Student: The target is the toxin CcdB from Sulfitobacter: MSKFDLHPTRNATGYLLDLQTDLLAVQRTRMMAPVMSVSDVPQRTTGLHPLIDVDGAPYVVVTHLMAAVPQSVLLPPVANLSAQADEFTRALDLLFQGY

The starting minibinder is: NPEDEADIEVQIIFLLAGTNLLAEYRDFEKAEEKLRELKEAASQVDGSFDGSVEIVEEKIREKRQ

The predicted pose of the binder on its target:
């Protein structure tokens, strides 16, 4: 697993986006943001909730509702979103630093 | 079964996120529906999420005021 890996879920409710540094790869958990279809998210906060595209459908990264997810429950990633790293980093900076 | 519990835990993460968002944006009818789903899922595990459920339930009550 790597930072910005996008993991599917068994129940097809959404994805989990890995936001944890590769320097902490030996930990039993990964800090993951839930990634939800835009239809499941009432409103977005600009900057805090990046949009991604998965197979032509829009999804929202719900950055502030991160969870520690055991590595043992993760399915193999379907993509790595490092091309959008700046958006995710800015969302994390807004969450933790306010800017 | 540990694998089944782990799958339910992931489901709970999404239910918590959905319920939280619905409450934040004041869609209380949908938030209450999602909260019921959340409580059912949380009942299938050993109480690890009971505190998180209480927090989101309180958020709904607080936001409705």
């Amino acid at each position: 697993m790597s930072k910005f890996d996008l993991h599917p879920t068994r129940n097809a409710t959404g994805y989990l986006l890995d936001l944890q540094t590769d320097l902490l790869a030996v930990q039993r958990t990964r800090m993951m943001a839930p990634v939800m279809s835009v239809s499941d998210v009432p409103q977005r906060t600009t900057g805090l909730h990046p949009l991604i595209d998965v197979d032509g459908a829009p999804y929202v990264v719900v950055t502030h509702l991160m969870a520690a997810v055991p590595q043992s429950v993760l399915l193999p990633p379907v993509a790595n979103l490092s091309a959008q790293a700046d958006e995710f980093t800015r969302a994390l900076d807004l969450l933790f630093q306010g800017y | 079964n540990p694998e089944d519990e782990a799958d339910i835990e992931v489901q709970i993460i999404f239910l918590l996120a959905g319920t939280n968002l619905l409450a934040e944006y004041r869609d209380f009818e949908k938030a209450e529906e999602k909260l019921r789903e959340l409580k059912e899922a949380a009942s299938q595990v050993d109480g690890s999420f009971d505190g998180s459920v209480e927090i989101v339930e309180e958020k709904i009550r607080e936001k409705r005021q």

Tutor: The structures and binding effects here may be plausible, but all are predicted, not measured.

Student: Is the binder mutation Phe14Met an upgrade?

Tutor: No, a predicted downgrade. Phe14, on the binder's first helix, nestles among the target's Thr9, Gly14, Tyr15, Leu16, Pro34 and Met36. With methionine, the binder cannot be placed reliably. A flexible chain probably fills this site less well than a broad, rigid ring. The starting design remains the baseline.

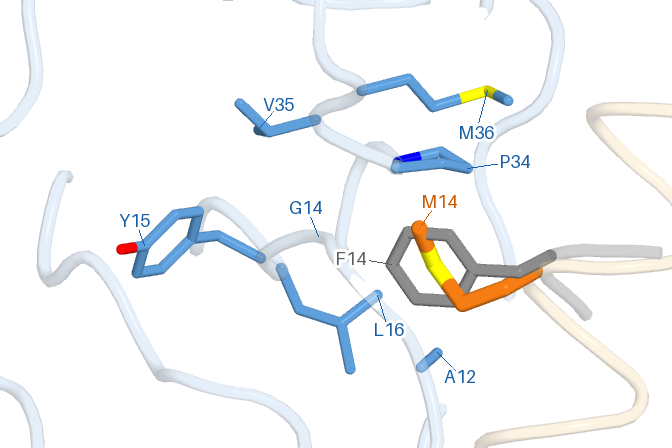
Phe14Met, with the old side chain in gray, the new one in orange, and target residues including Leu16, Pro34 and Met36 in blue. Only one of the repeated predictions is pictured each time, with dashes for its possible hydrogen bonds; the text follows the consensus of the predictions, so the two can differ.

Student: Is binding preserved, improved, or reduced following Asn1Ser + Phe14Leu?

Tutor: Greatly reduced in the prediction, so neither is kept. Binder Asn1 lies in a loop with no lasting target contact, and the double mutant has no convincing bound arrangement. I suspect the loss of the Phe14 ring, since leucine is hydrophobic but smaller, though this design does not separate the mutations.

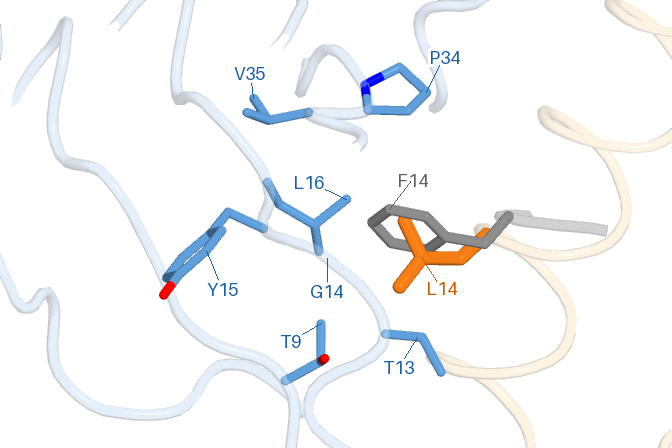
Phe14Leu, with target residues including Thr9, Tyr15, Leu16 and Pro34.

Student: What does Gly18His + Leu21Phe do to the strength of the complex?

Tutor: It is predicted to weaken it, and the baseline stands. Further along the same helix, Gly18 just grazes the target's Met36, while Leu21 fits against the target's Val41, Pro42, Val62 and Leu65. Both mutations add bulk, so crowding is plausible, but there is no dependable structure to show which is responsible.

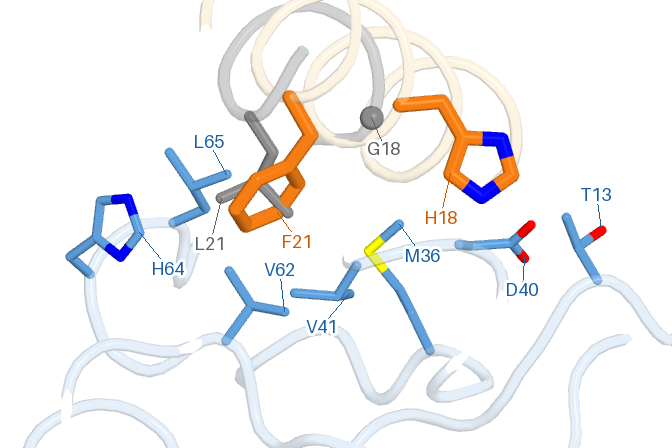
Gly18His + Leu21Phe, with target residues including Met36, Val41, Val62 and Leu65.

Student: Would Glu3Lys strengthen how the binder grips the target?

Tutor: No, predicted binding stays roughly where it was, so Glu3 stays. Near the start of the helix, it forms a salt bridge with the target's Arg10, whereas lysine finds no steady partner. That reversing the charge matters so little suggests this bridge contributes little.

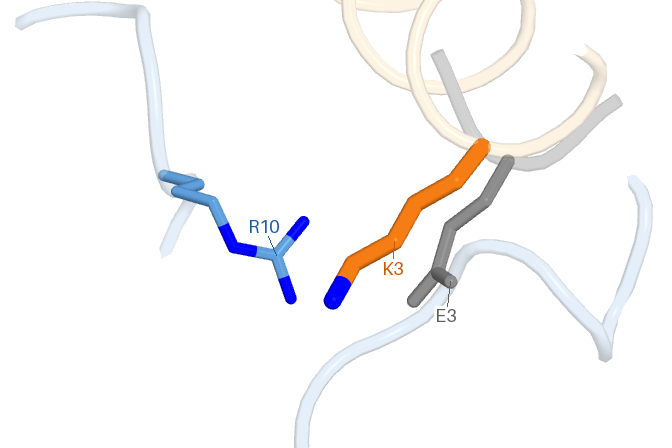
Glu3Lys, with the target's Arg10.

Student: Identify the impact of Leu21Phe + Tyr25Thr on binding strength.

Tutor: Computed binding strength drops sharply, and both are discarded. Binder Tyr25 rests against the target's Pro42 and Gln43 and hydrogen-bonds to its Thr45. Threonine may be too short to cover that loop, while phenylalanine may overfill the Leu21 site. The complex is too uncertain to confirm either idea.

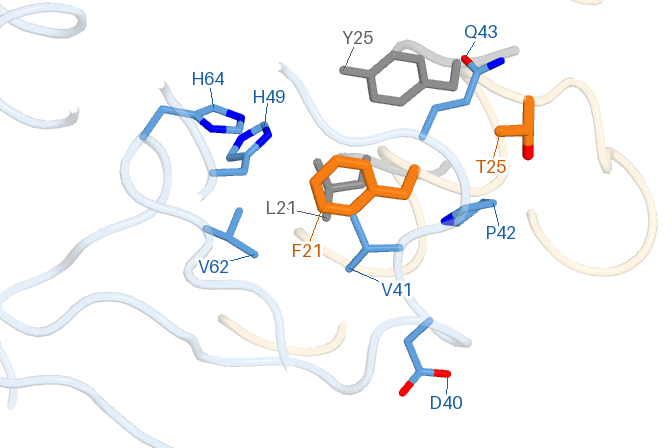
Leu21Phe + Tyr25Thr, with target residues including Val41, Pro42, Gln43 and Val62.

Student: True or false: with Leu22Tyr, the binder no longer binds as well as the baseline.

Tutor: False; it is predicted to bind better. Leu22, also on the first helix, touches the target's Pro42. Tyrosine keeps that contact and adds a hydrogen bond to the backbone of the target's Asp40. Elsewhere, binder Phe14 picks up the target's Ala12. A ring against proline, tipped by a hydroxyl that can reach the backbone, probably explains the gain. Leu22Tyr joins the baseline.

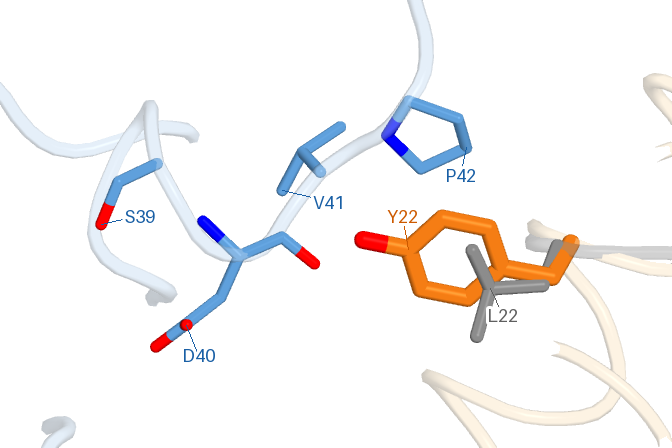
Leu22Tyr, with the target's Ser39, Asp40, Val41 and Pro42.

Student: Is Val10Leu an upgrade?

Tutor: No, it is modelled as a downgrade, so valine stays. In the baseline, binder Val10 leans on the target's Thr9; leucine meets the target's Val73 instead. Binder Phe14 also trades the target's Ala12 for Thr13. The longer side chain may nudge this part of the helix out of its best fit.

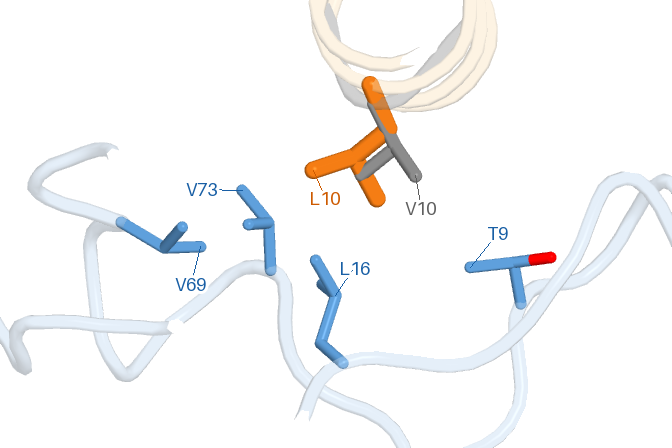
Val10Leu, with the target's Thr9, Leu16, Val69 and Val73.

Student: Does Ala17Glu preserve, improve, or reduce binding?

Tutor: It reduces predicted binding severely and is dropped. Ala17 sits midway along the binding helix, against the target's Pro34 and Leu65. With glutamate, no trustworthy placement emerges. That nonpolar spot probably offers neither room for a longer side chain nor compensation for burying a charge.

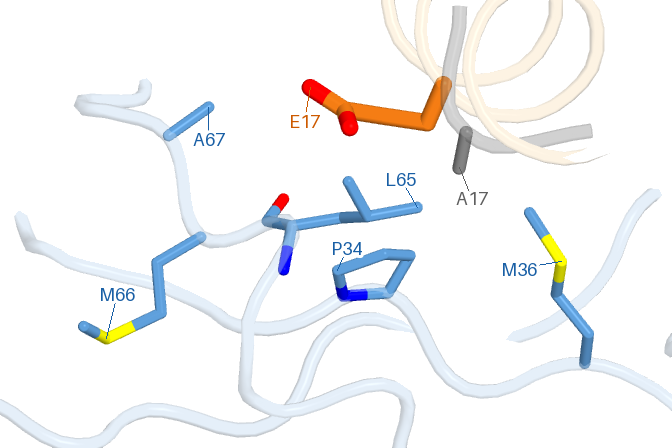
Ala17Glu, with target residues including Pro34, Met36 and Leu65.

Student: What does Tyr22Val + Tyr25Arg do to the strength of the complex?

Tutor: It is expected to weaken it greatly, so the baseline holds. Both binder tyrosines lie against the target's Pro42, and they hydrogen-bond to its Asp40 backbone and Thr45, respectively. The mutant's contacts cannot be read with confidence. Losing both rings is a likely cause, and valine also suits helices poorly, but the blame cannot be divided.

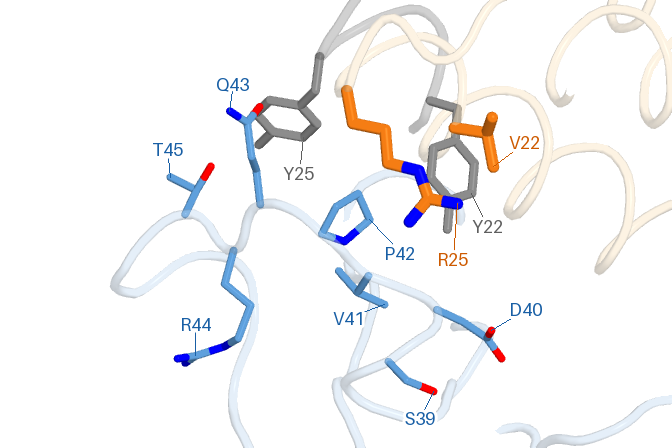
Tyr22Val + Tyr25Arg, with target residues including Asp40, Pro42, Gln43 and Thr45.

Student: Would Asn20His + Tyr22Leu strengthen the binder's grip?

Tutor: No, it weakens the predicted grip, and neither is kept. Histidine at binder position 20 touches the target's Leu65, as asparagine does. Leucine at 22 still meets the target's Pro42 but cannot make the hydrogen bond to Asp40. Undoing the earlier gain could explain the result, leaving histidine's own effect unclear.

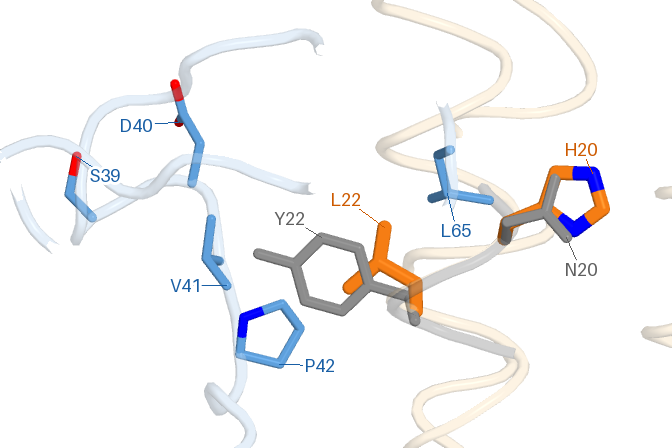
Asn20His + Tyr22Leu, with target residues including Asp40, Pro42 and Leu65.

Student: Identify the impact of Leu21Phe alone.

Tutor: Predicted binding strength decreases steeply, so Leu21 stays. Leucine fits the hydrophobic patch formed by the target's Val41, Pro42, Val62 and Leu65, while phenylalanine leaves the binder without a clear docking position. Both are hydrophobic, so size and shape seem to decide. This mutation may well contribute to the earlier losses that include it.

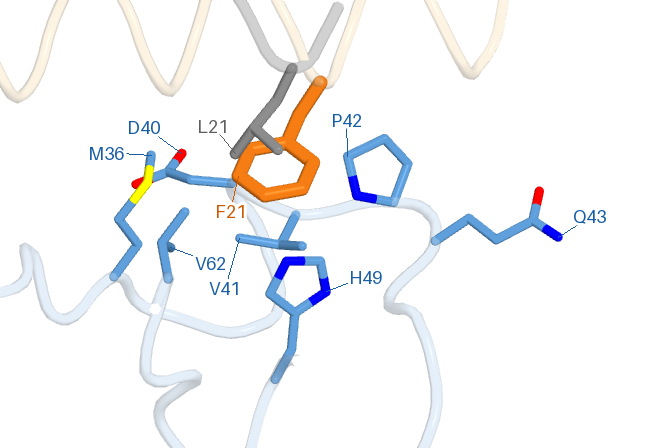
Leu21Phe, with target residues including Met36, Val41, Pro42 and Val62.

Student: True or false: with Glu3Lys on the Tyr22 baseline, the binder no longer binds as well.

Tutor: False; it is expected to bind about as well. Here Glu3 only brushes the target's Arg10, and lysine makes no persistent contact, so there seems little to lose. The baseline is unchanged.

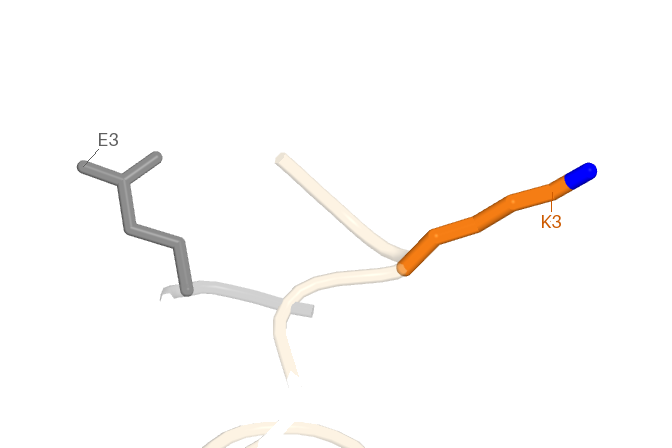
Glu3Lys, with the old binder laid onto the new pose and no target residue near enough to draw.

Student: Is Glu9Asp + Tyr25Leu an upgrade?

Tutor: No, a large predicted downgrade, and both are set aside. Glu9, on the binding helix, skims the target's Val73, and the shorter aspartate has no stable contact. Leucine at 25 retains the target's Pro42 and Gln43 but loses the hydrogen bond to Thr45.

Other contacts go too: binder Ala17 with target Pro34, binder Leu21 with target Val41, and binder Tyr22's hydrogen bond to target Asp40. Binder Asp7 does gain one to the target's Asn11. Position 25 may need a polar ring to seat the helix, although Glu9Asp could contribute.

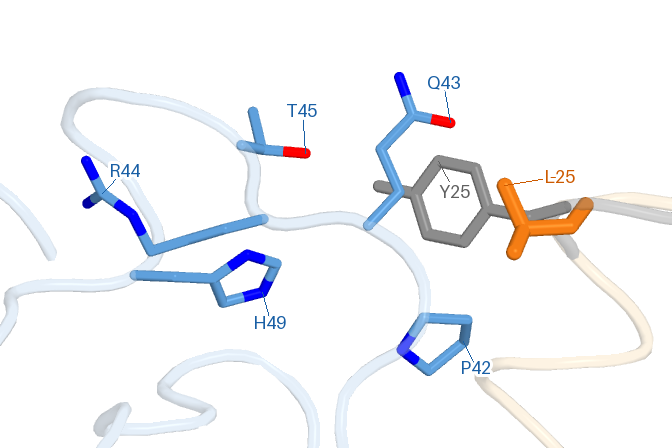
Tyr25Leu, with target residues including Pro42, Gln43 and Thr45.

Student: Is binding preserved, improved, or reduced following Ile13Tyr + Tyr25His?

Tutor: Greatly improved, by prediction, and both enter the baseline. Ile13, on the binding helix, touches the target's Ala67; tyrosine extends along that strand to Val69 as well. Histidine at 25 stays against the target's Pro42 and hydrogen-bonds to Gln43 in place of Thr45.

Binder Glu9, Val10 and Leu21 also gain contacts with the target's Pro70, Val73 and Met36, respectively, though Tyr22 loses its hydrogen bond to Asp40. Broader packing along the helix probably outweighs that loss, but neither mutation can take the credit alone.

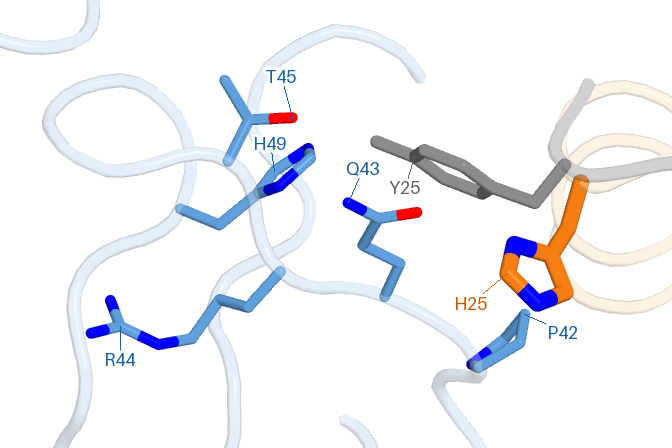
Tyr25His, with target residues including Pro42, Gln43 and Thr45.

Student: What does Glu3Lys do to the strength of this new complex?

Tutor: Nothing notable in the prediction, so it is not adopted. Once more, Glu3 has only a glancing contact with the target's Arg10, and lysine settles on nothing. This position appears peripheral.

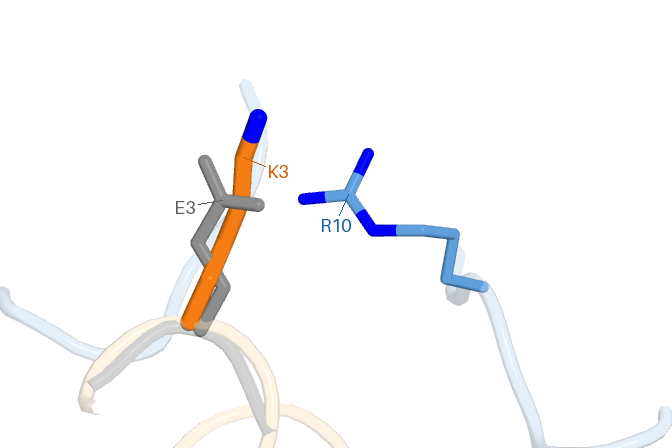
Glu3Lys, shown with Arg10 of the target.

Student: Would Val10Leu + Asn20Gln strengthen the grip?

Tutor: No, the modelled grip is much weaker, and neither is kept. Leucine at binder position 10 retains the target's Val73 but loses Thr9, while glutamine at 20 still meets the target's Leu65. Binder Tyr13 leaves the target's Val69 for Leu16, Pro34 and a hydrogen bond to the Leu65 backbone. Binder Glu9 loses the target's Pro70, and Ala17 loses Pro34.

These new contacts may reflect a shifted, poorer fit. Val10Leu is a suspect because it also hurts alone, but Asn20Gln may add to the damage.

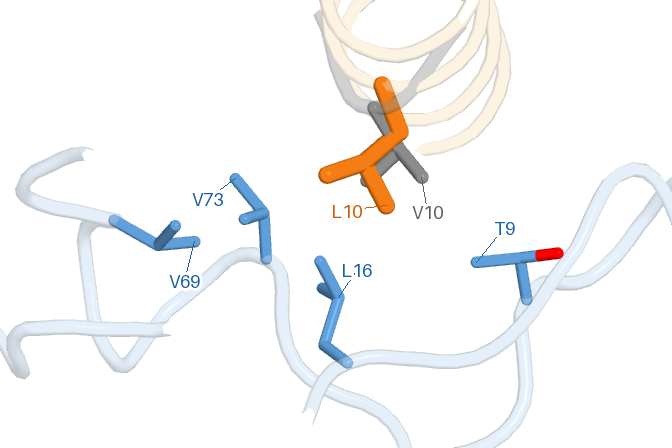
Val10Leu, shown with Thr9, Leu16, Val69 and Val73 of the target.

Student: Which design is best overall?

Tutor: The one carrying Ile13Tyr + Leu22Tyr + Tyr25His. It is predicted to bind far better than the start, with a confidently modelled interface. Its sequence is: NPEDEADIEVQIYFLLAGTNLYAEHRDFEKAEEKLRELKEAASQVDGSFDGSVEIVEEKIREKRQ

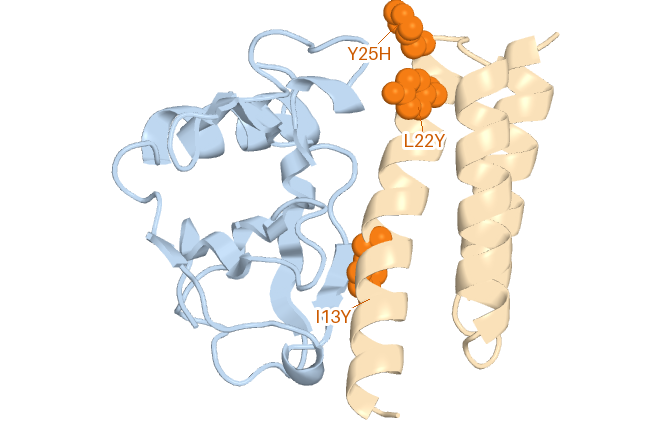
The whole final complex, with the target in pale blue, the binder in pale orange, and the side chains of Ile13Tyr + Leu22Tyr + Tyr25His as orange spheres.

Student: What does this target want from a binder?

Tutor: The predictions favor a helix with a closely fitted hydrophobic face. On the binder, that means compact valine at 10, phenylalanine at 14 for the site around the target's Leu16 and Pro34, small alanine at 17, and leucine at 21 for the patch around the target's Val41 and Val62.

Around that core, they favor rings with polar groups: tyrosine at 22 against the target's Pro42, and, as a pair, tyrosine at 13 over the target's Ala67 and Val69 with histidine at 25 bonding to its Gln43. Binder Asp7 forms a salt bridge with the target's Arg10, and binder Glu24 a hydrogen bond with its His64, though their importance is untested. The charge at position 3 seems to matter little.

They argue against replacing the ring at 14 with an aliphatic chain, enlarging 10 or 21, or putting a long, charged residue at 17. Designs without a ring at 25 also fare much worse, although each carries a second mutation.